Designing a minibinder against a DUF4224 domain-containing protein from Comamonas

Target sequence: MTGFLTKEERRELTGYRNQSPQIAWLKSKGLPFQIDEDRLIVMRSHVQQWIEGKPLVKSKGVNFSAVK

Starting binder: DDPDPPASSFMNADDERQAEAIRILLLFARILLQDIEDKGAPDDLINRARDILRAIRRLKKAAEKGGDSPSIRRSIRRIRRALIDLIRAKRAQ

Folding the sequences together gives this model.
């Protein structure tokens, strides 16, 4: 799956309408995100990997860990 | 139309996690179904995605009615597994 979540999809995912609590929610779940010129960017592929229980890649080297 | 109960009695930690999980499963199932339909997947995959969506909607209703928490948690796990199997089947196409 390609692309970024839409604004409505980010609201549906996080349960929040405003960006600041959405970011807090993403941090609390360990989901990767980026801020590009004040826009919140969340990749659909990362949401899929998170649902599958796969470890998410960090910008620092990869540590193998299991996520149930 | 009932008054709002105290936060601890209305939504405990397990209920909040279950409601969150159901919201996430619903979103992902919709995204997956849209992708499958857009790419012209076989009817089998489309019907499986639609069945999963129907199951999530039933689960959402059960959770809103204060359904049995272990039963809801088991259903969340089953639906998550069905979504994973569907993703694998889609990749095998």
């Amino acid at each position: 799956m390609t692309g970024f979540l839409t604004k409505e999809e980010r609201r549906e995912l996080t349960g929040y309408r405003n960006q600041s609590p959405q970011i807090a929610w993403l941090k609390s779940k360990g989901l990767p995100f980026q801020i590009d010129e004040d826009r919140l960017i969340v990749m659909r592929s990362h949401v899929q990997q998170w649902i599958e229980g796969k470890p998410l890649v960090k910008s620092k080297g990869v540590n193998f860990s299991a996520v149930k | 139309d009932d008054p709002d109960p105290p936060a601890s009695s209305f939504m405990n930690a397990d209920d909040e996690r279950q409601a969150e999980a159901i919201r996430i499963l619903l979103l992902f199932a919709r995204i997956l179904l849209q992708d499958i339909e857009d790419k012209g997947a076989p009817d089998d995959l489309i019907n499986r995605a639609r069945d999963i969506l129907r199951a999530i909607r039933r689960l959402k209703k059960a959770a809103e009615k204060g359904g049995d928490s272990p039963s809801i948690r088991r259903s969340i796990r089953r639906i998550r597994r069905a979504l994973i199997d569907l993703i694998r089947a889609k990749r095998a196409q």

Every structure and every effect on binding described here comes from computation, not from experiment.

1. L27M is predicted to leave binding about the same. The substitution puts a longer, more flexible hydrophobic side chain in the binder's first helix. Neither version settles reliably on the target, so there are no contacts to compare. The starting design remains the incumbent, the best design so far.

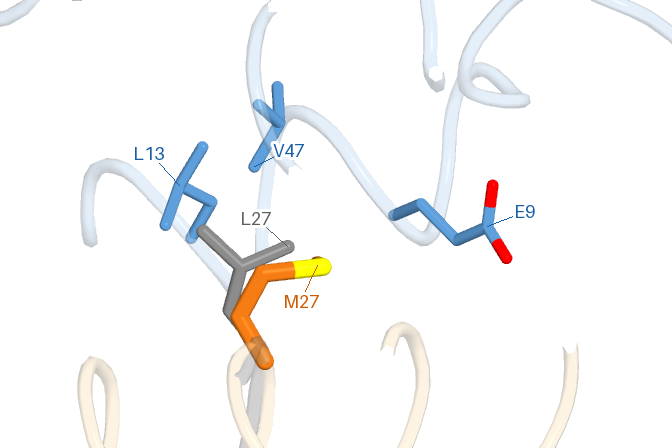
L27M with the old side chain in gray, the new one in orange, and target residues Glu9, Leu13 and Val47 in blue. In every panel, a dashed line is a polar contact in that particular model; the discussion ignores those that don't recur across predictions.

2. R80L is predicted to impair binding. Leucine removes a positive charge and a hydrogen-bond donor from the binder's third helix. Either could matter, but the placement on the target is still too uncertain to say. Arg80 stays.

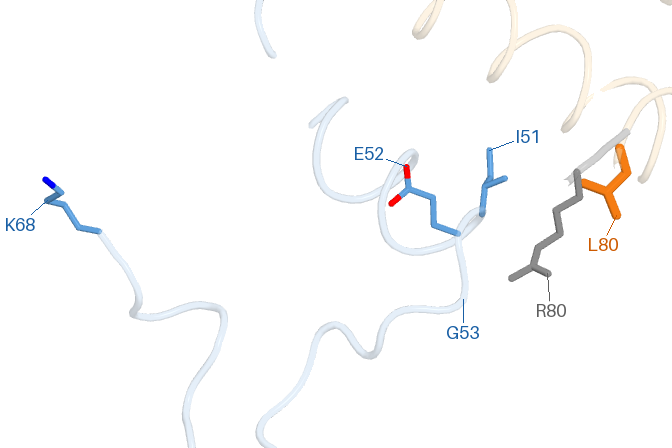
R80L with target residues Ile51, Glu52, Gly53 and Lys68.

3. R23F underperforms in silico and is dropped. It exchanges a flexible, charged side chain in the first helix for an aromatic ring. With no dependable model of either complex, the loss cannot be traced to a contact.

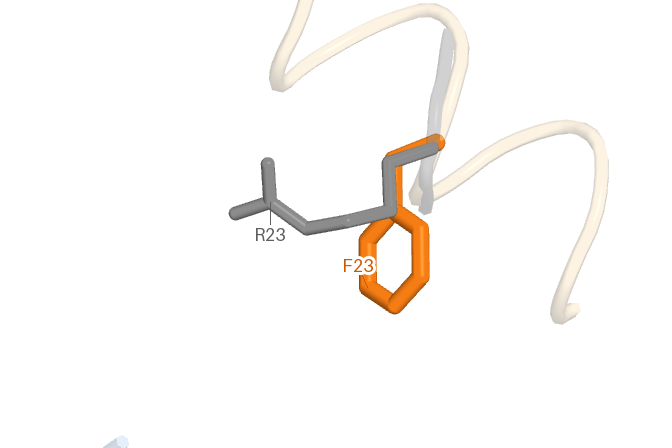
R23F, with no target residue close enough to draw.

4. With R30Y, the binder is predicted to bind more weakly. Tyrosine can still donate a hydrogen bond from this first-helix position, but it cannot form a salt bridge. The binding geometry remains unresolved, so that explanation is only a possibility, and Arg30 is retained.

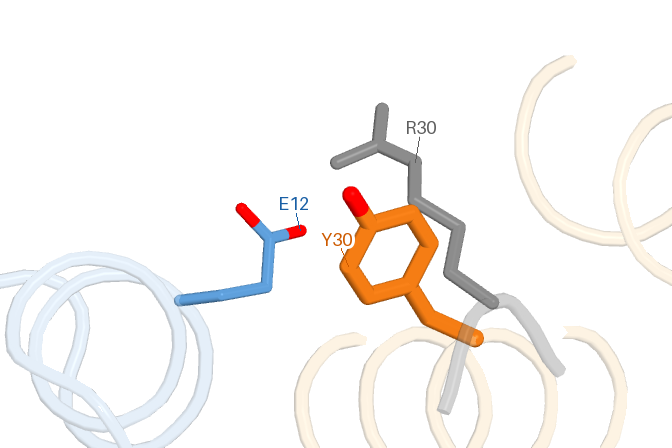
R30Y with target residue Glu12.

5. R80T+R91E is predicted to diminish binding. The pair removes two positive charges from the third helix and adds a negative one. No trustworthy arrangement emerges, and the blame cannot be divided between the substitutions. Neither is kept.

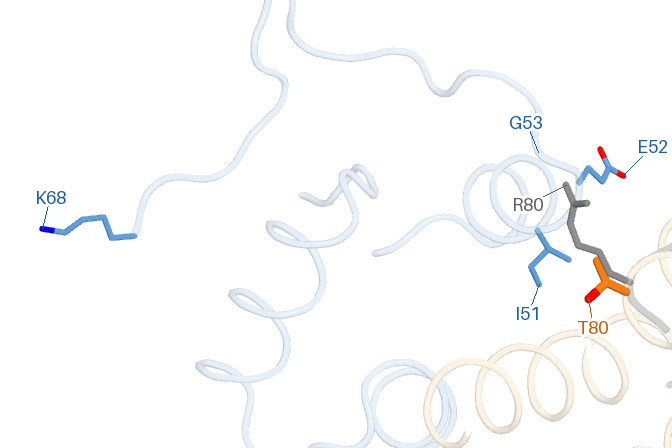
R80T with target residues Ile51, Glu52, Gly53 and Lys68.

6. F28H makes little difference to predicted binding. This variant does take up a defined position, with His28 of the first helix resting against the target's Ile51 and Glu52 and hydrogen-bonding to the latter. Histidine offers both a flat ring and polar nitrogens, but these contacts bring no overall gain, so Phe28 stays.

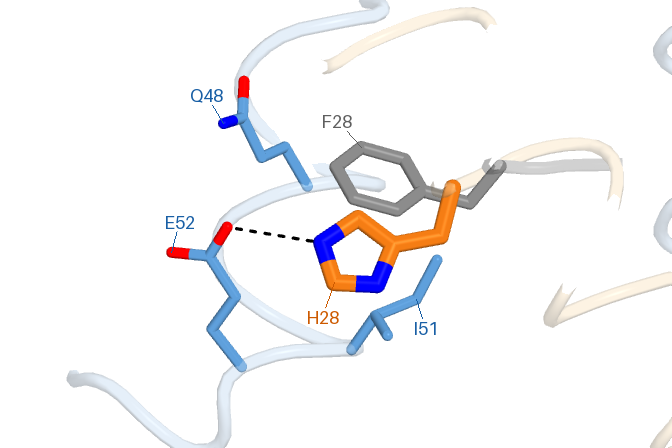
F28H with target residues Gln48, Ile51 and Glu52.

7. I87F is predicted to bind far more tightly. Where the design with Ile87 has no reliable placement, Phe87 in the third helix lies against the target's Gln48 and Glu52. Both are polar at their tips but have hydrocarbon stems, and a broad ring plausibly covers those stems better than branched isoleucine does. This variant becomes the incumbent.

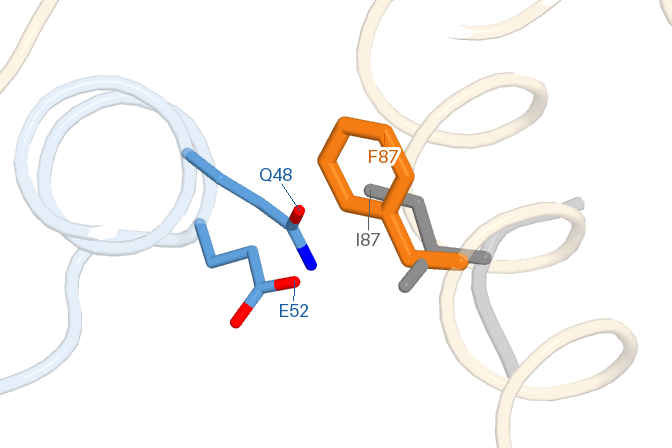
I87F with target residues Gln48 and Glu52.

8. E16R+L32F is predicted to improve binding. Both positions are in the first helix. Residue 16 has no lasting contact with the target in either form, whereas Phe32 reaches the target's Met1, which Leu32 does not. Elsewhere, the binder's Arg80 loses a hydrogen bond to the backbone of target Glu52. Aromatic rings pair well with methionine, making Phe32 a plausible contributor, but its effect is not separated from the charge reversal. Both substitutions are carried forward.

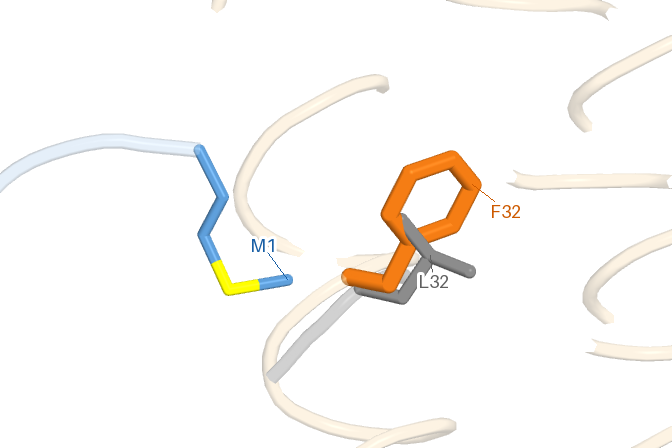
L32F with target residue Met1.

9. D15Q leaves predicted binding essentially unchanged. It removes a negative charge from the first helix, at a position where neither side chain engages the target consistently. The incumbent stands.

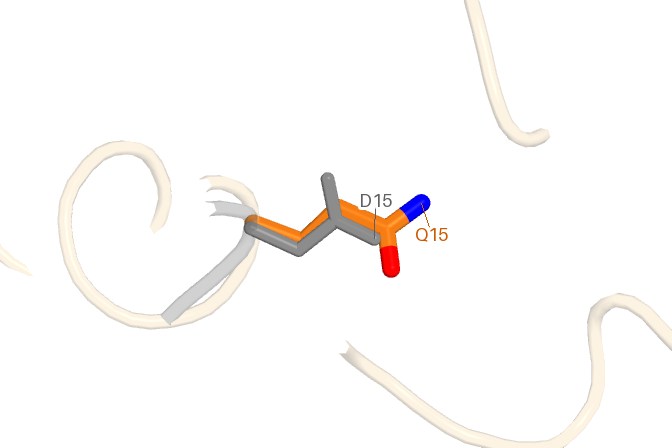
D15Q, with no target residue close enough to draw.

10. D2K is also about neutral in silico. This loop residue stays clear of the target whichever charge it carries. Elsewhere, the binder's Glu20 meets target Val62, while its Ile24 touches target Phe64 and its Arg80 hydrogen-bonds to that residue's backbone. These additions bring no predicted advantage, and Asp2 is retained.

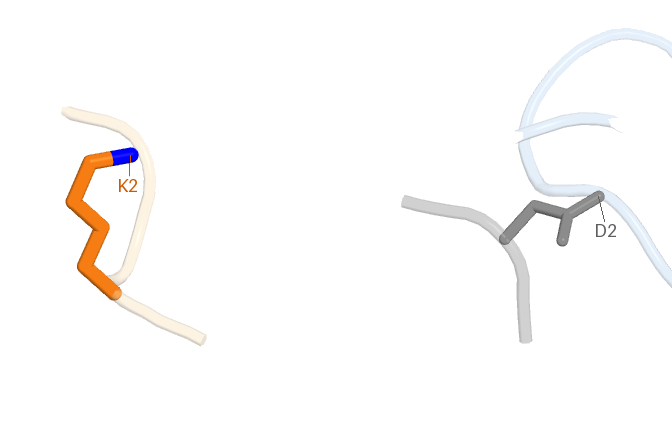
D2K, with no target residue close enough to draw.

11. F87T is predicted to bind worse. Threonine hydrogen-bonds to the target's Glu52 but gives up the ring's packing against Gln48 and Glu52. The binder's Phe28 also loses touch with target Arg44 and Val47, although its Asp35 gains contact with Met1. A small polar side chain apparently cannot make up for the surface that phenylalanine covers, so Phe87 stays.

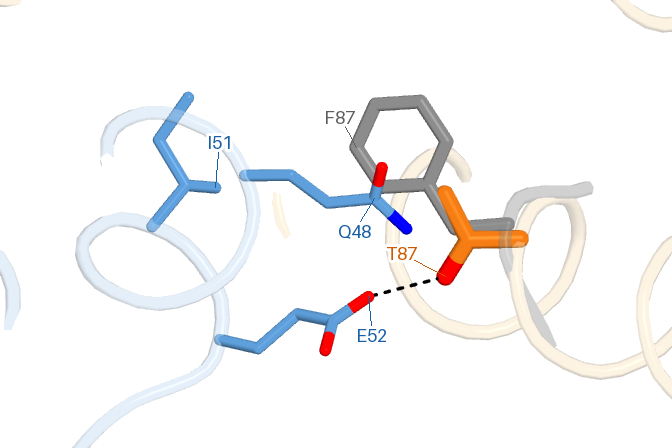
F87T with target residues Gln48, Ile51 and Glu52.

12. R16N has no appreciable effect on predicted binding. Like arginine, asparagine finds no regular partner on the target. The binder shifts, bringing its Phe10 against target Trp50 and Ile51 and restoring the hydrogen bond from Arg80 to the backbone of target Glu52. A positive charge at position 16 thus seems dispensable, though the incumbent keeps Arg16.

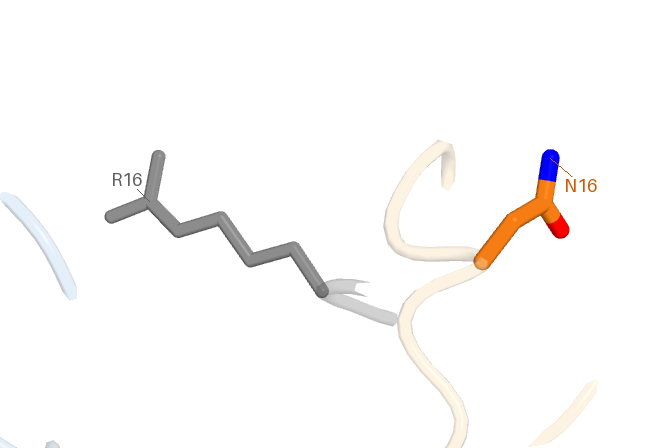
R16N, with no target residue close enough to draw.

13. L27M+R80H performs about as well as the incumbent in silico. Leu27 contacts the target's Glu9, Glu12 and Leu13, and Met27 keeps only the last two. His80 preserves arginine's hydrogen bond to the backbone of target Ile51 and adds contact with Pro55 and Leu56. As the binder shifts, its Ala21 and Leu25 reach Leu56 and its Asp35 reaches Met1, while Phe28 leaves Arg44. Histidine may succeed in standing in for arginine because it can still donate to the backbone, which leucine cannot and short threonine may not reach. Opposing effects of the two substitutions could also cancel, and neither is adopted.

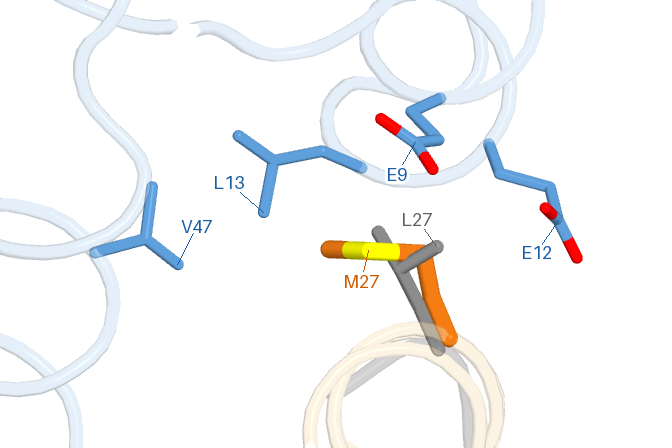
L27M with target residues Glu9, Glu12, Leu13 and Val47.

14. I24Q is predicted to impair binding severely. Ile24, in the first helix, nestles among the target's Leu13, Trp25, Trp50 and Ile51, and glutamine trades all of this for a hydrogen bond to the backbone of Leu13. The binder moves, and its Glu20 loses both a hydrogen bond to Trp25 and a salt bridge to Lys29, while its Arg23 lets go of the Glu12 backbone. New contacts, from Glu20 to target Gly15 and from Phe28 to target Leu13 and Trp50, do not compensate. The likely lesson is that a polar amide suits this hydrophobic patch poorly, and that Ile24 holds its polar neighbors in register. Ile24 stays.

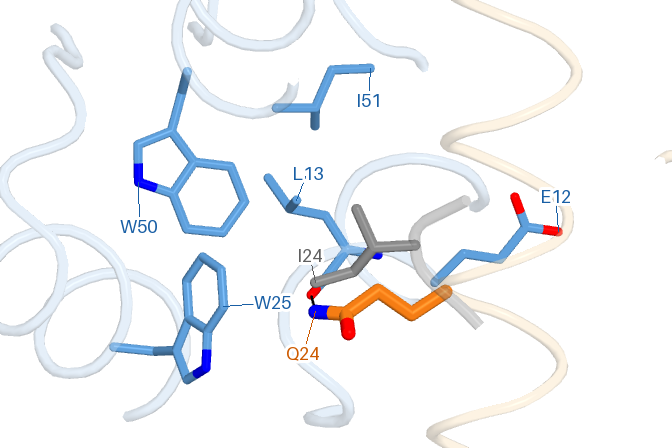
I24Q with target residues Glu12, Leu13, Trp25, Trp50 and Ile51.

15. Q18N is predicted to boost binding. It shortens an amide side chain in the first helix, and neither form makes persistent contact with the target. The binder's Asp35 gains target Met1 and its Phe28 loses Arg44, but the same changes appear in variants 11 and 13 without any improvement. The contacts therefore do not explain the gain. Asn18 joins the incumbent.

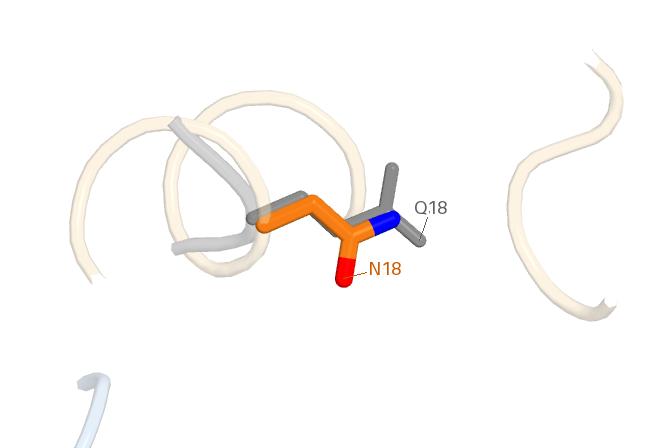
Q18N, with no target residue close enough to draw.

16. F87Y is predicted to bind far more weakly. With only a hydroxyl added to the ring that lies on target Gln48 and Glu52, the binder no longer has a credible placement. The hydroxyl may crowd the site or be costly to strip of water, though there are no reliable contacts to confirm either idea. Aromatic character alone appears insufficient, and Phe87 is retained.

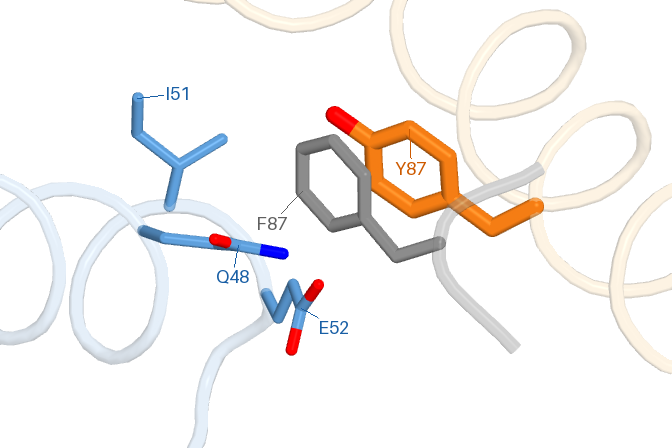
F87Y with target residues Gln48, Ile51 and Glu52.

The best design overall is variant 15, which carries E16R+Q18N+L32F+I87F. It is predicted to bind far better than the starting design, with a well-defined interface.

Final binder: DDPDPPASSFMNADDRRNAEAIRILLLFARIFLQDIEDKGAPDDLINRARDILRAIRRLKKAAEKGGDSPSIRRSIRRIRRALIDLFRAKRAQ

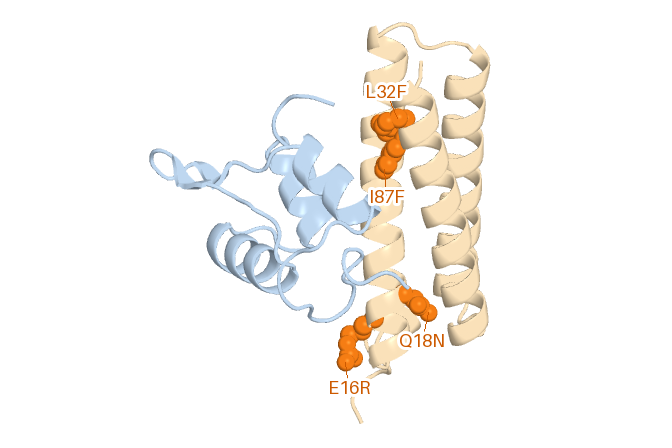
The final complex, with the target in pale blue, the binder in pale orange, and the side chains of E16R+Q18N+L32F+I87F as orange spheres.

The predictions favor a hydrophobic center supplied by the binder's first helix. Ile24 sits among target Leu13, Trp25, Trp50 and Phe64, and Leu27 lies along Glu9, Glu12 and Leu13. Phe28 covers Met1, Val47, Gln48 and Ile51, with the binder's Ile31 and Phe32 also gathering around Met1. On the third helix, position 87 does best with phenylalanine against target Gln48 and Glu52.

Polar residues border this center. The binder's Glu20 pairs with target Trp25 and Lys29, while its Arg30 and Arg91 form salt bridges to Glu12 and Glu52, respectively. Arg23 donates hydrogen bonds to the target backbone from Glu12 to Thr14, and Arg80 does so at Ile51 and Phe64. These roles may explain the earlier losses on replacing arginines, although those variants lack reliable structures and Arg91 is never changed alone.

The predictions argue most strongly against polar glutamine at binder position 24 and tyrosine at 87. They also disfavor threonine or isoleucine at 87, leucine at 80, and the aromatic replacements of Arg23 and Arg30. The charge changes tried singly at positions 2, 15 and 16 matter little, while asparagine at 18 is favored for reasons the contacts do not reveal.